# Designing a minibinder for a DsrE family protein

The target is a DsrE family protein from an unclassified Zunongwangia, and the sequence shown may be one domain of it.

Target sequence: MKHYMLIIAIFLSQLFFAQDFAQKRIIEKYGDSYEIPFAEFKTDTSALLKVVFNVSRSSENQEQPNELFEAAARLINMHYNAGANRNNLKIALVVHGAAANDVLNTETYLRRTATANTIVNINVALLSALAQEGVEIILCGQTALYRDIKQYDVHQDVKFALSAMTALVQLQNEGYHLINFN

The starting binder has 70 residues: SILPDIMRALMDMGIDLKEQLFEALREVEQGKGGDPEENARRREELVEMIESVQEMMNAVDELMDLLEDP

Predicted starting complex, target first:
Amino acid sequence: MKHYMLIIAIFLSQLFFAQDFAQKRIIEKYGDSYEIPFAEFKTDTSALLKVVFNVSRSSENQEQPNELFEAAARLINMHYNAGANRNNLKIALVVHGAAANDVLNTETYLRRTATANTIVNINVALLSALAQEGVEIILCGQTALYRDIKQYDVHQDVKFALSAMTALVQLQNEGYHLINFN
Amino acid sequence: SILPDIMRALMDMGIDLKEQLFEALREVEQGKGGDPEENARRREELVEMIESVQEMMNAVDELMDLLEDP
């Protein structure tokens, strides 16, 4: 047996090991995280996990996306990297207050928030990526009315609800677990 | 209540003023017929005015946030 078989096996094992530490991603441009192979509190990847984010604050920096939109992307990537099936995770974002600015389409966002250096609502691409993975994006209708935000002013995948309050309660009654990192 | 209507009107006025300032900025950046040093000064002034208008709009937005129920 020639030595090249052993060399190939060692090389493939190194690539496999490196791949195990590399971040596996469903959402490629967002949601950075690390695998934790030494974790003792094991992730349950066999059950359906339903999560709702309560999102009330806008990003402090227009060059950065909303931290909770990023957190949703990170949850998707971490759950997949832990070995979960894509169908085992359901996520909703309930947006109200100042966070309503972050779900505007770029045209409306620029009119309301731009200075000379602002050229885009950086959240639009992230929201599209989240919606493509089945994330429900829900805007409080009370917030929208109060701030004069119309259906034409928001990202295309945004749904209006009666209120953030009723949407959050309804989702929790449907088995969604609340995350409130604001 | 009249206060939310006032806040919305202030936001609309800020949007309109900011759009006028951006139009003026575009004209200066096209640079027709001017002294380069004067055009650079006018550009800086317009950028500062846009920032000042946006700061006022941000303050209105924060007040709306304080008055808002979810």

The site on the target includes a stretch from Leu110 to Ala116, where a helix runs into a loop, and a patch around Tyr146 and Arg147, with Ala98 and Thr143 nearby. The binder meets it with two helices and a short tail.

The structures are computed, and every effect on binding is a judgement from the modelled interface rather than a measurement. Each trial alters the incumbent, the best design so far. Changed residues always belong to the binder.

## The first helix and the tail

### Trial 1: What does Ile15Phe do to the first helix's contacts?

Prediction: Binding is weaker. Ile15 lies against the target's Arg111, whereas phenylalanine rests on Arg112 instead. The rigid ring may be unable to reach its new partner while keeping the old one. The incumbent keeps isoleucine.

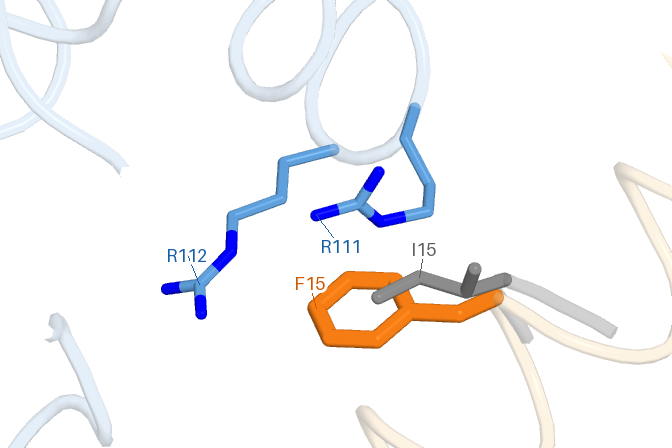
Ile15Phe beside the target's Arg111 and Arg112, with the old side chain gray, the new one orange and target residues blue. These views use one predicted model apiece and draw its polar contacts as dashes; the description keeps to bonds found in a majority of the models.

### Trial 2: How do Glu23Val and Pro70Phe fare together?

Prediction: Binding is essentially unchanged. Position 23, in the first helix, has no lasting target contact with either side chain. The terminal Pro70 only grazes the target's Gln142 and Ser163, and phenylalanine finds no stable partner. A backbone hydrogen bond from the binder's Met64 to the target's Tyr146 disappears without evident cost. Neither change is kept.

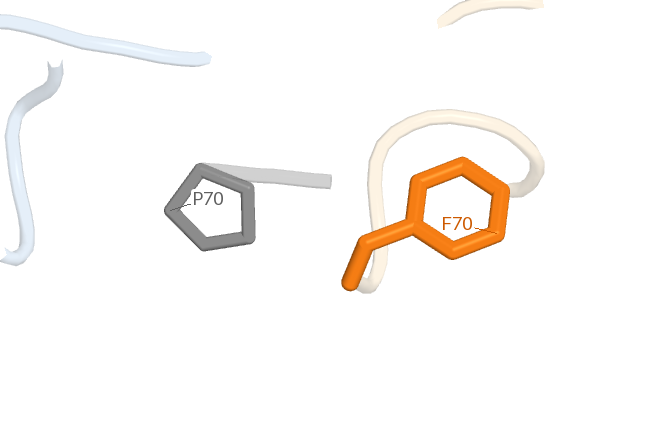
Pro70Phe, with the old binder laid onto the new pose and no target residue near enough to draw.

## Along the target's helix and loop, and across to Arg147

### Trial 3: What follows from Lys18Val with Gln54Thr?

Prediction: Binding is far weaker, and the binder has no reliable placement. In the incumbent, Lys18 on the first helix hydrogen-bonds to the target's backbone at Leu110, Arg111 and Ala114. Gln54 on the second helix bonds to the backbone of Arg112 and lies against Thr113 and Thr115. Both replacements are shorter, and valine's side chain cannot hydrogen-bond, but their effects cannot be separated. Both are dropped.

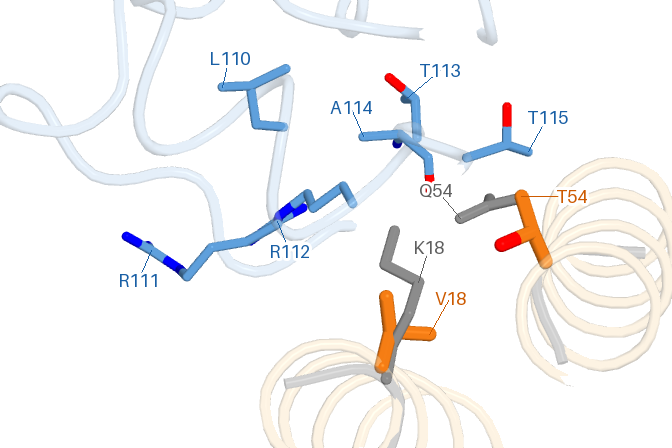
Lys18Val and Gln54Thr laid onto the earlier pose, beside target residues Leu110 to Thr115.

### Trial 4: What happens with Lys18Arg alone?

Prediction: Binding is much weaker, with no trustworthy pose, so lysine stays. Arginine preserves the positive charge, which suggests that shape matters too. Lysine's compact amino group probably fits among the backbone carbonyls at the end of the target's helix in a way that arginine's broad, flat tip cannot.

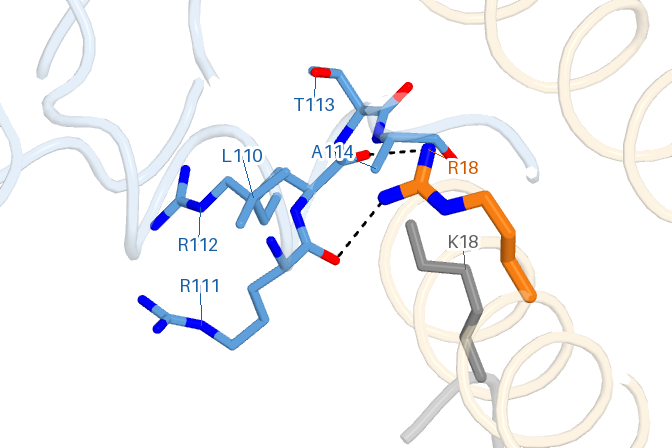
Lys18Arg beside target residues Leu110 to Ala114.

### Trial 5: How does the second helix respond to Asp65Arg?

Prediction: Binding weakens sharply, and no dependable pose emerges. Asp65 forms a salt bridge with the target's Arg147 and a hydrogen bond to the backbone of Ala98. Arginine would put a bulky positive group beside another positive charge, likely turning attraction into repulsion. Aspartate is retained.

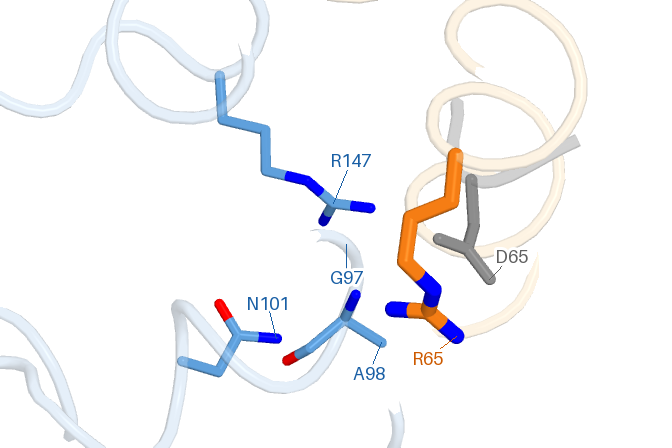
Arg65 from Asp65Arg laid onto the earlier pose, near the target's Gly97, Ala98, Asn101 and Arg147.

### Trial 6: What do Pro4Glu and Ile15Ala do as a pair?

Prediction: Binding is far weaker, and the binder's position becomes uncertain. Pro4, early in the first helix, sits against the target's Tyr146, and Ile15 against Arg111. A charged glutamate and a small alanine would both offer less nonpolar surface, though either could be responsible. The pair is discarded.

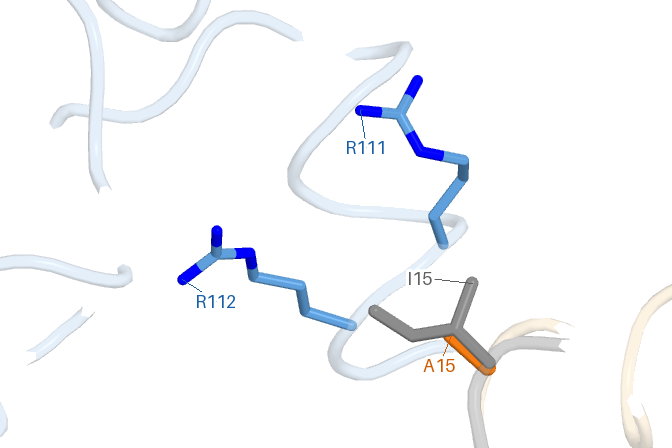
Ile15Ala laid onto the earlier pose, next to the target's Arg111 and Arg112.

## Around Tyr146 and the binder's ends

### Trial 7: What is the effect of Met64Val?

Prediction: Binding is weaker, and methionine stays. Valine still touches the target's Tyr146 and Arg147 but lacks Met64's backbone hydrogen bond to Tyr146. The binder's Arg8 and Asp65 also lose their bonds to the target backbone, while Arg8 gains contact with the target's Asp148 and the binder's Glu68 bonds to the backbone of Thr143. The short, branched side chain may shift how this whole end sits.

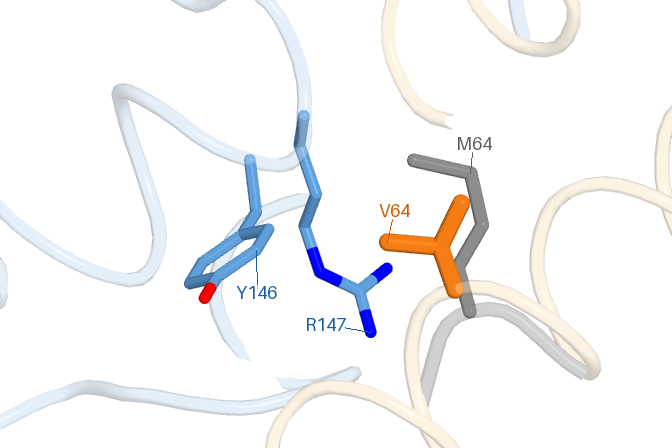
Met64Val beside the target's Tyr146 and Arg147.

### Trial 8: What comes of combining Arg8Lys and Phe22Leu?

Prediction: Binding is much weaker. Arg8 hydrogen-bonds to the backbone of the target's Tyr146, whereas lysine merely leans on that residue. Further along the first helix, Phe22 covers the target's Thr115 and Ala116, but leucine makes no lasting contact.

The second helix adjusts too: Val47 leaves Ala116, Ile50 moves from Thr115 to Ala116, and Gln54 gains a bond to the Thr113 backbone and contact with Ala114. The cost cannot be assigned to one change, and neither is adopted.

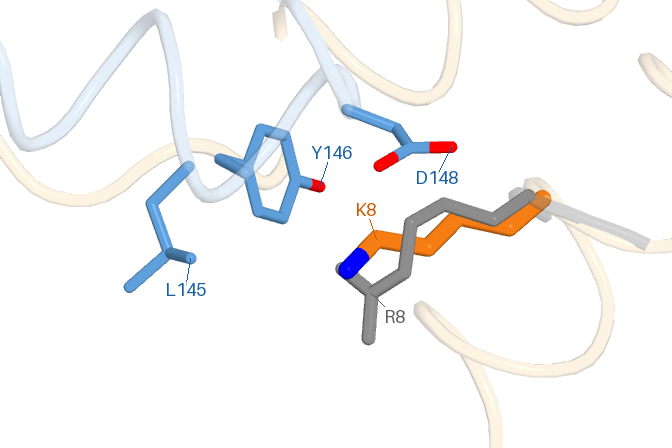
Arg8Lys beside the target's Leu145, Tyr146 and Asp148.

### Trial 9: What does Pro70Phe do by itself?

Prediction: Binding stays about level. As in trial 2, the glancing contacts with the target's Gln142 and Ser163 go, along with the backbone bond from the binder's Met64. That bond's loss is therefore unlikely to explain trial 7 alone. Proline remains.

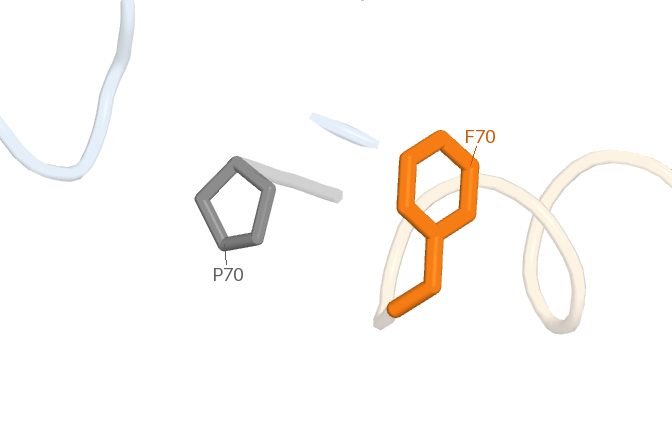
Pro70Phe, shown with the old binder laid onto the new pose and no target residue within drawing range.

## From Arg111 to Ala116, and beyond

### Trial 10: How do Phe22Ile and Gln54Trp behave together?

Prediction: Binding is far weaker. Isoleucine loses Phe22's hold on the target's Thr115 and Ala116. Tryptophan still touches Thr115 but bonds to the backbone of Thr113 instead of Arg112. The binder's Val47, Ile50 and Glu51 all lose their contacts with the loop.

New contacts from the binder's Ile15 to Arg112 and from Glu19 to Arg111, the latter a salt bridge, evidently do not compensate. The missing phenyl ring, the bulky tryptophan or both may disturb the fit. The incumbent stands.

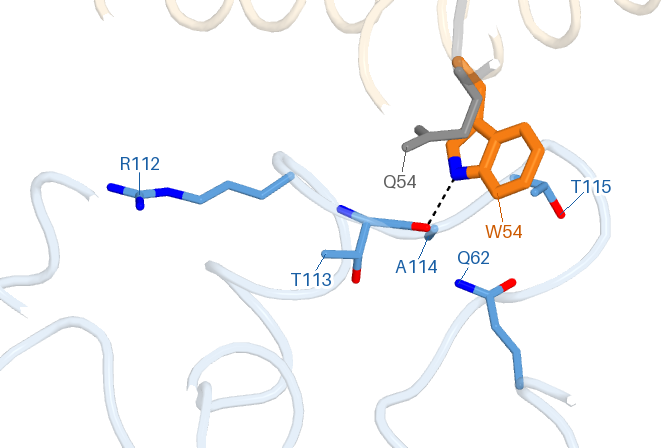
Gln54Trp among the target's Gln62 and Arg112 to Thr115.

### Trial 11: What does Ile15Met bring?

Prediction: Binding is stronger. Methionine keeps isoleucine's contact with the target's Arg111 and also reaches Arg112. Arginines have nonpolar stems, and a long, flexible side chain can plausibly lie along both, where phenylalanine only traded one for the other. The Met15 design becomes the incumbent.

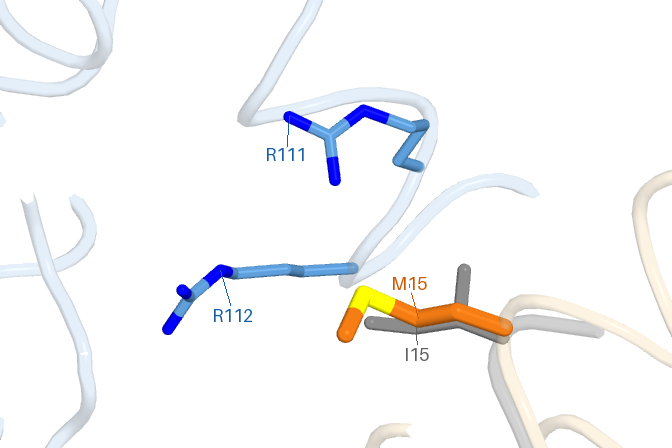
Ile15Met beside the target's Arg111 and Arg112.

### Trial 12: What results from Lys18Gln with Glu68Leu?

Prediction: Binding is much weaker, with no convincing placement. Glutamine can donate hydrogen bonds but lacks Lys18's charge and reach. In the tail, Glu68 hydrogen-bonds to the target's Thr143, touches Tyr146 and forms a salt bridge with Arg147, and leucine can supply neither polar interaction. Either loss could matter, and both changes are rejected.

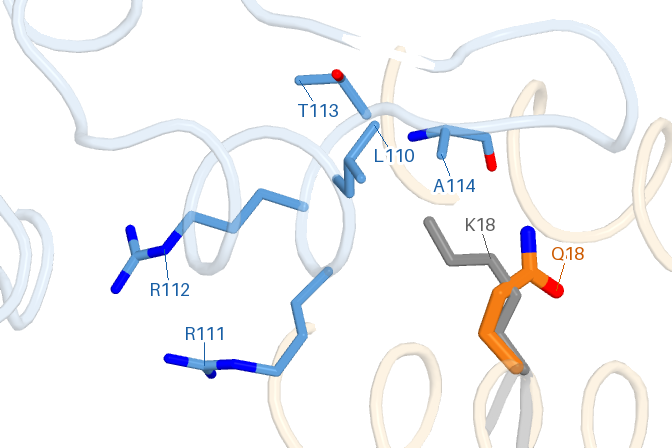
Lys18Gln laid onto the earlier pose, beside target residues Leu110 to Ala114.

### Trial 13: What about Met13Ala?

Prediction: Binding is about the same. Neither side chain at this first-helix position makes lasting contact with the target, which probably explains the indifference. Met13 is left in place.

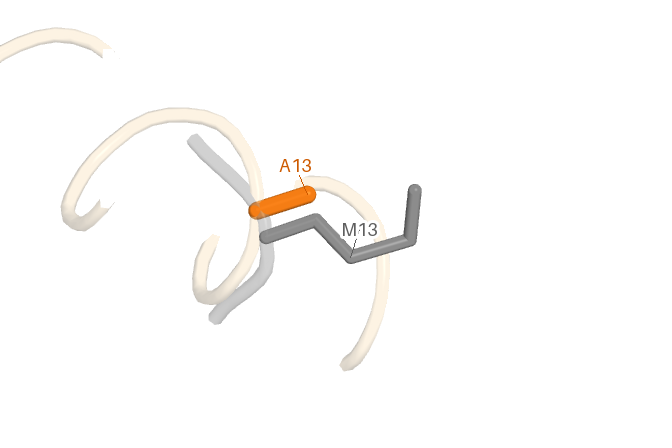
Met13Ala, with no target residue close enough to draw.

## The second helix and the Thr115 loop

### Trial 14: What happens when Met64Leu joins Asp65Glu?

Prediction: Binding is far weaker, and no reliable pose is found. Both changes preserve the general chemistry, but leucine branches where methionine lies against the target's Tyr146 and Arg147. Glutamate extends the acid that reaches both Arg147 and the Ala98 backbone. This patch may demand precise geometry, though neither change is tested alone. Both are set aside.

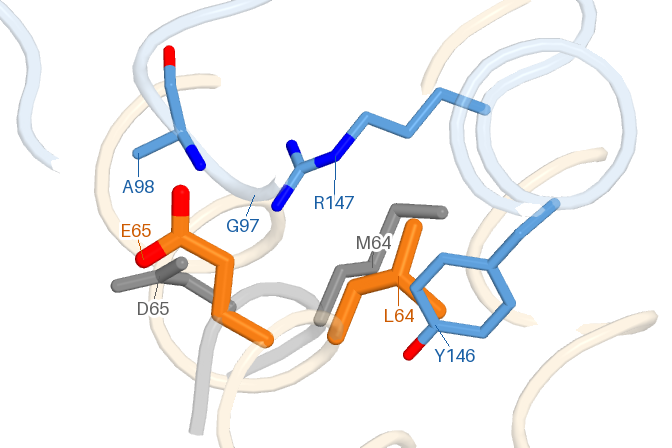
Met64Leu and Asp65Glu laid onto the earlier pose, near the target's Gly97, Ala98, Tyr146 and Arg147.

### Trial 15: What does Phe22Gln do?

Prediction: Binding is much weaker. Glutamine does not hold the target's Thr115 or Ala116, and the binder's Val47, Ile50 and Glu51 lose their contacts there too. This single change suggests that the aromatic ring supports the fit of both helices against the loop, in keeping with the leucine and isoleucine variants. Phe22 stays.

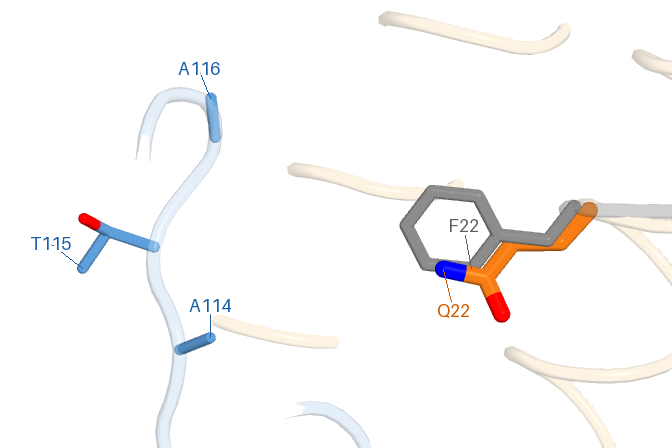
Phe22Gln beside the target's Ala114, Thr115 and Ala116.

### Trial 16: How do Glu19Asp and Glu51Asp fare?

Prediction: Binding is stronger. On the first helix, Glu19 has no lasting target contact, but Asp19 forms a salt bridge with the target's Arg111, as the binder's Asp16 now does too. On the second, Glu51 rests on Thr115, whereas Asp51 hydrogen-bonds to the backbone of Ala116. The binder's Gln54 gains contact with Ala114, while Phe22 gives up Thr115 and keeps Ala116.

The shorter acids may place their charges more suitably, but the gain belongs to the pair. Both are carried forward.

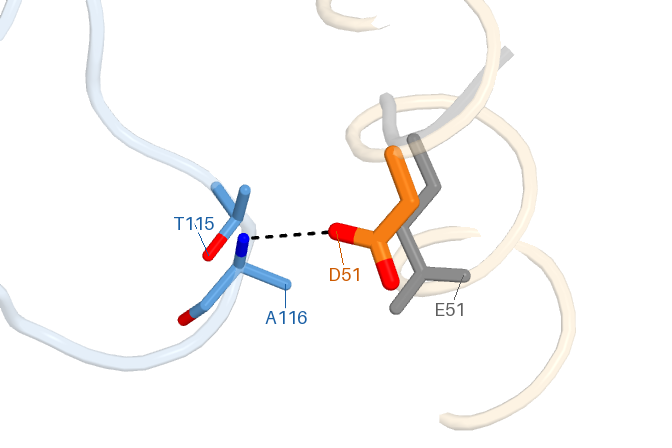
Glu51Asp beside the target's Thr115 and Ala116.

## The final design

The best design carries Ile15Met, Glu19Asp and Glu51Asp. Its predicted binding is far stronger than that of the starting binder, and its interface is modelled with confidence.

Final sequence: SILPDIMRALMDMGMDLKDQLFEALREVEQGKGGDPEENARRREELVEMIDSVQEMMNAVDELMDLLEDP

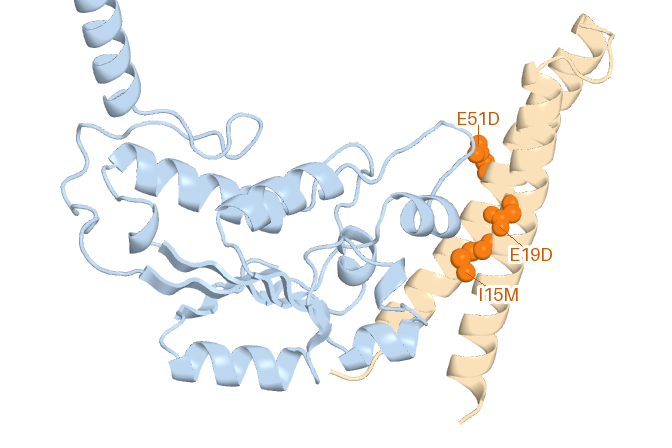
The whole final complex, with the target pale blue, the binder pale orange and side chains that differ from the start as orange spheres.

## What this target wants from a binder

Along the target's Leu110 to Ala116, the predictions favor lysine at binder position 18 to meet the backbone, phenylalanine at 22 against the loop, and flexible methionine at 15 across Arg111 and Arg112. They also favor aspartates at 19 and 51, judged only together. Gln54 bonds to this stretch as well, although it is never changed alone.

Around the target's Tyr146 and Arg147, they favor methionine at binder position 64 and aspartate at 65. The binder's Asp61 and Glu68 also pair with Arg147, and Pro4 and Arg8 meet Tyr146, but their individual importance is untested.

The predictions argue against a positive charge at 65, a phenyl ring at 15, valine at 64 and giving up the ring at 22. Even similar side chains can be poor substitutes, as Lys18Arg shows. The changes tried at binder positions 13, 23 and 70 make little predicted difference.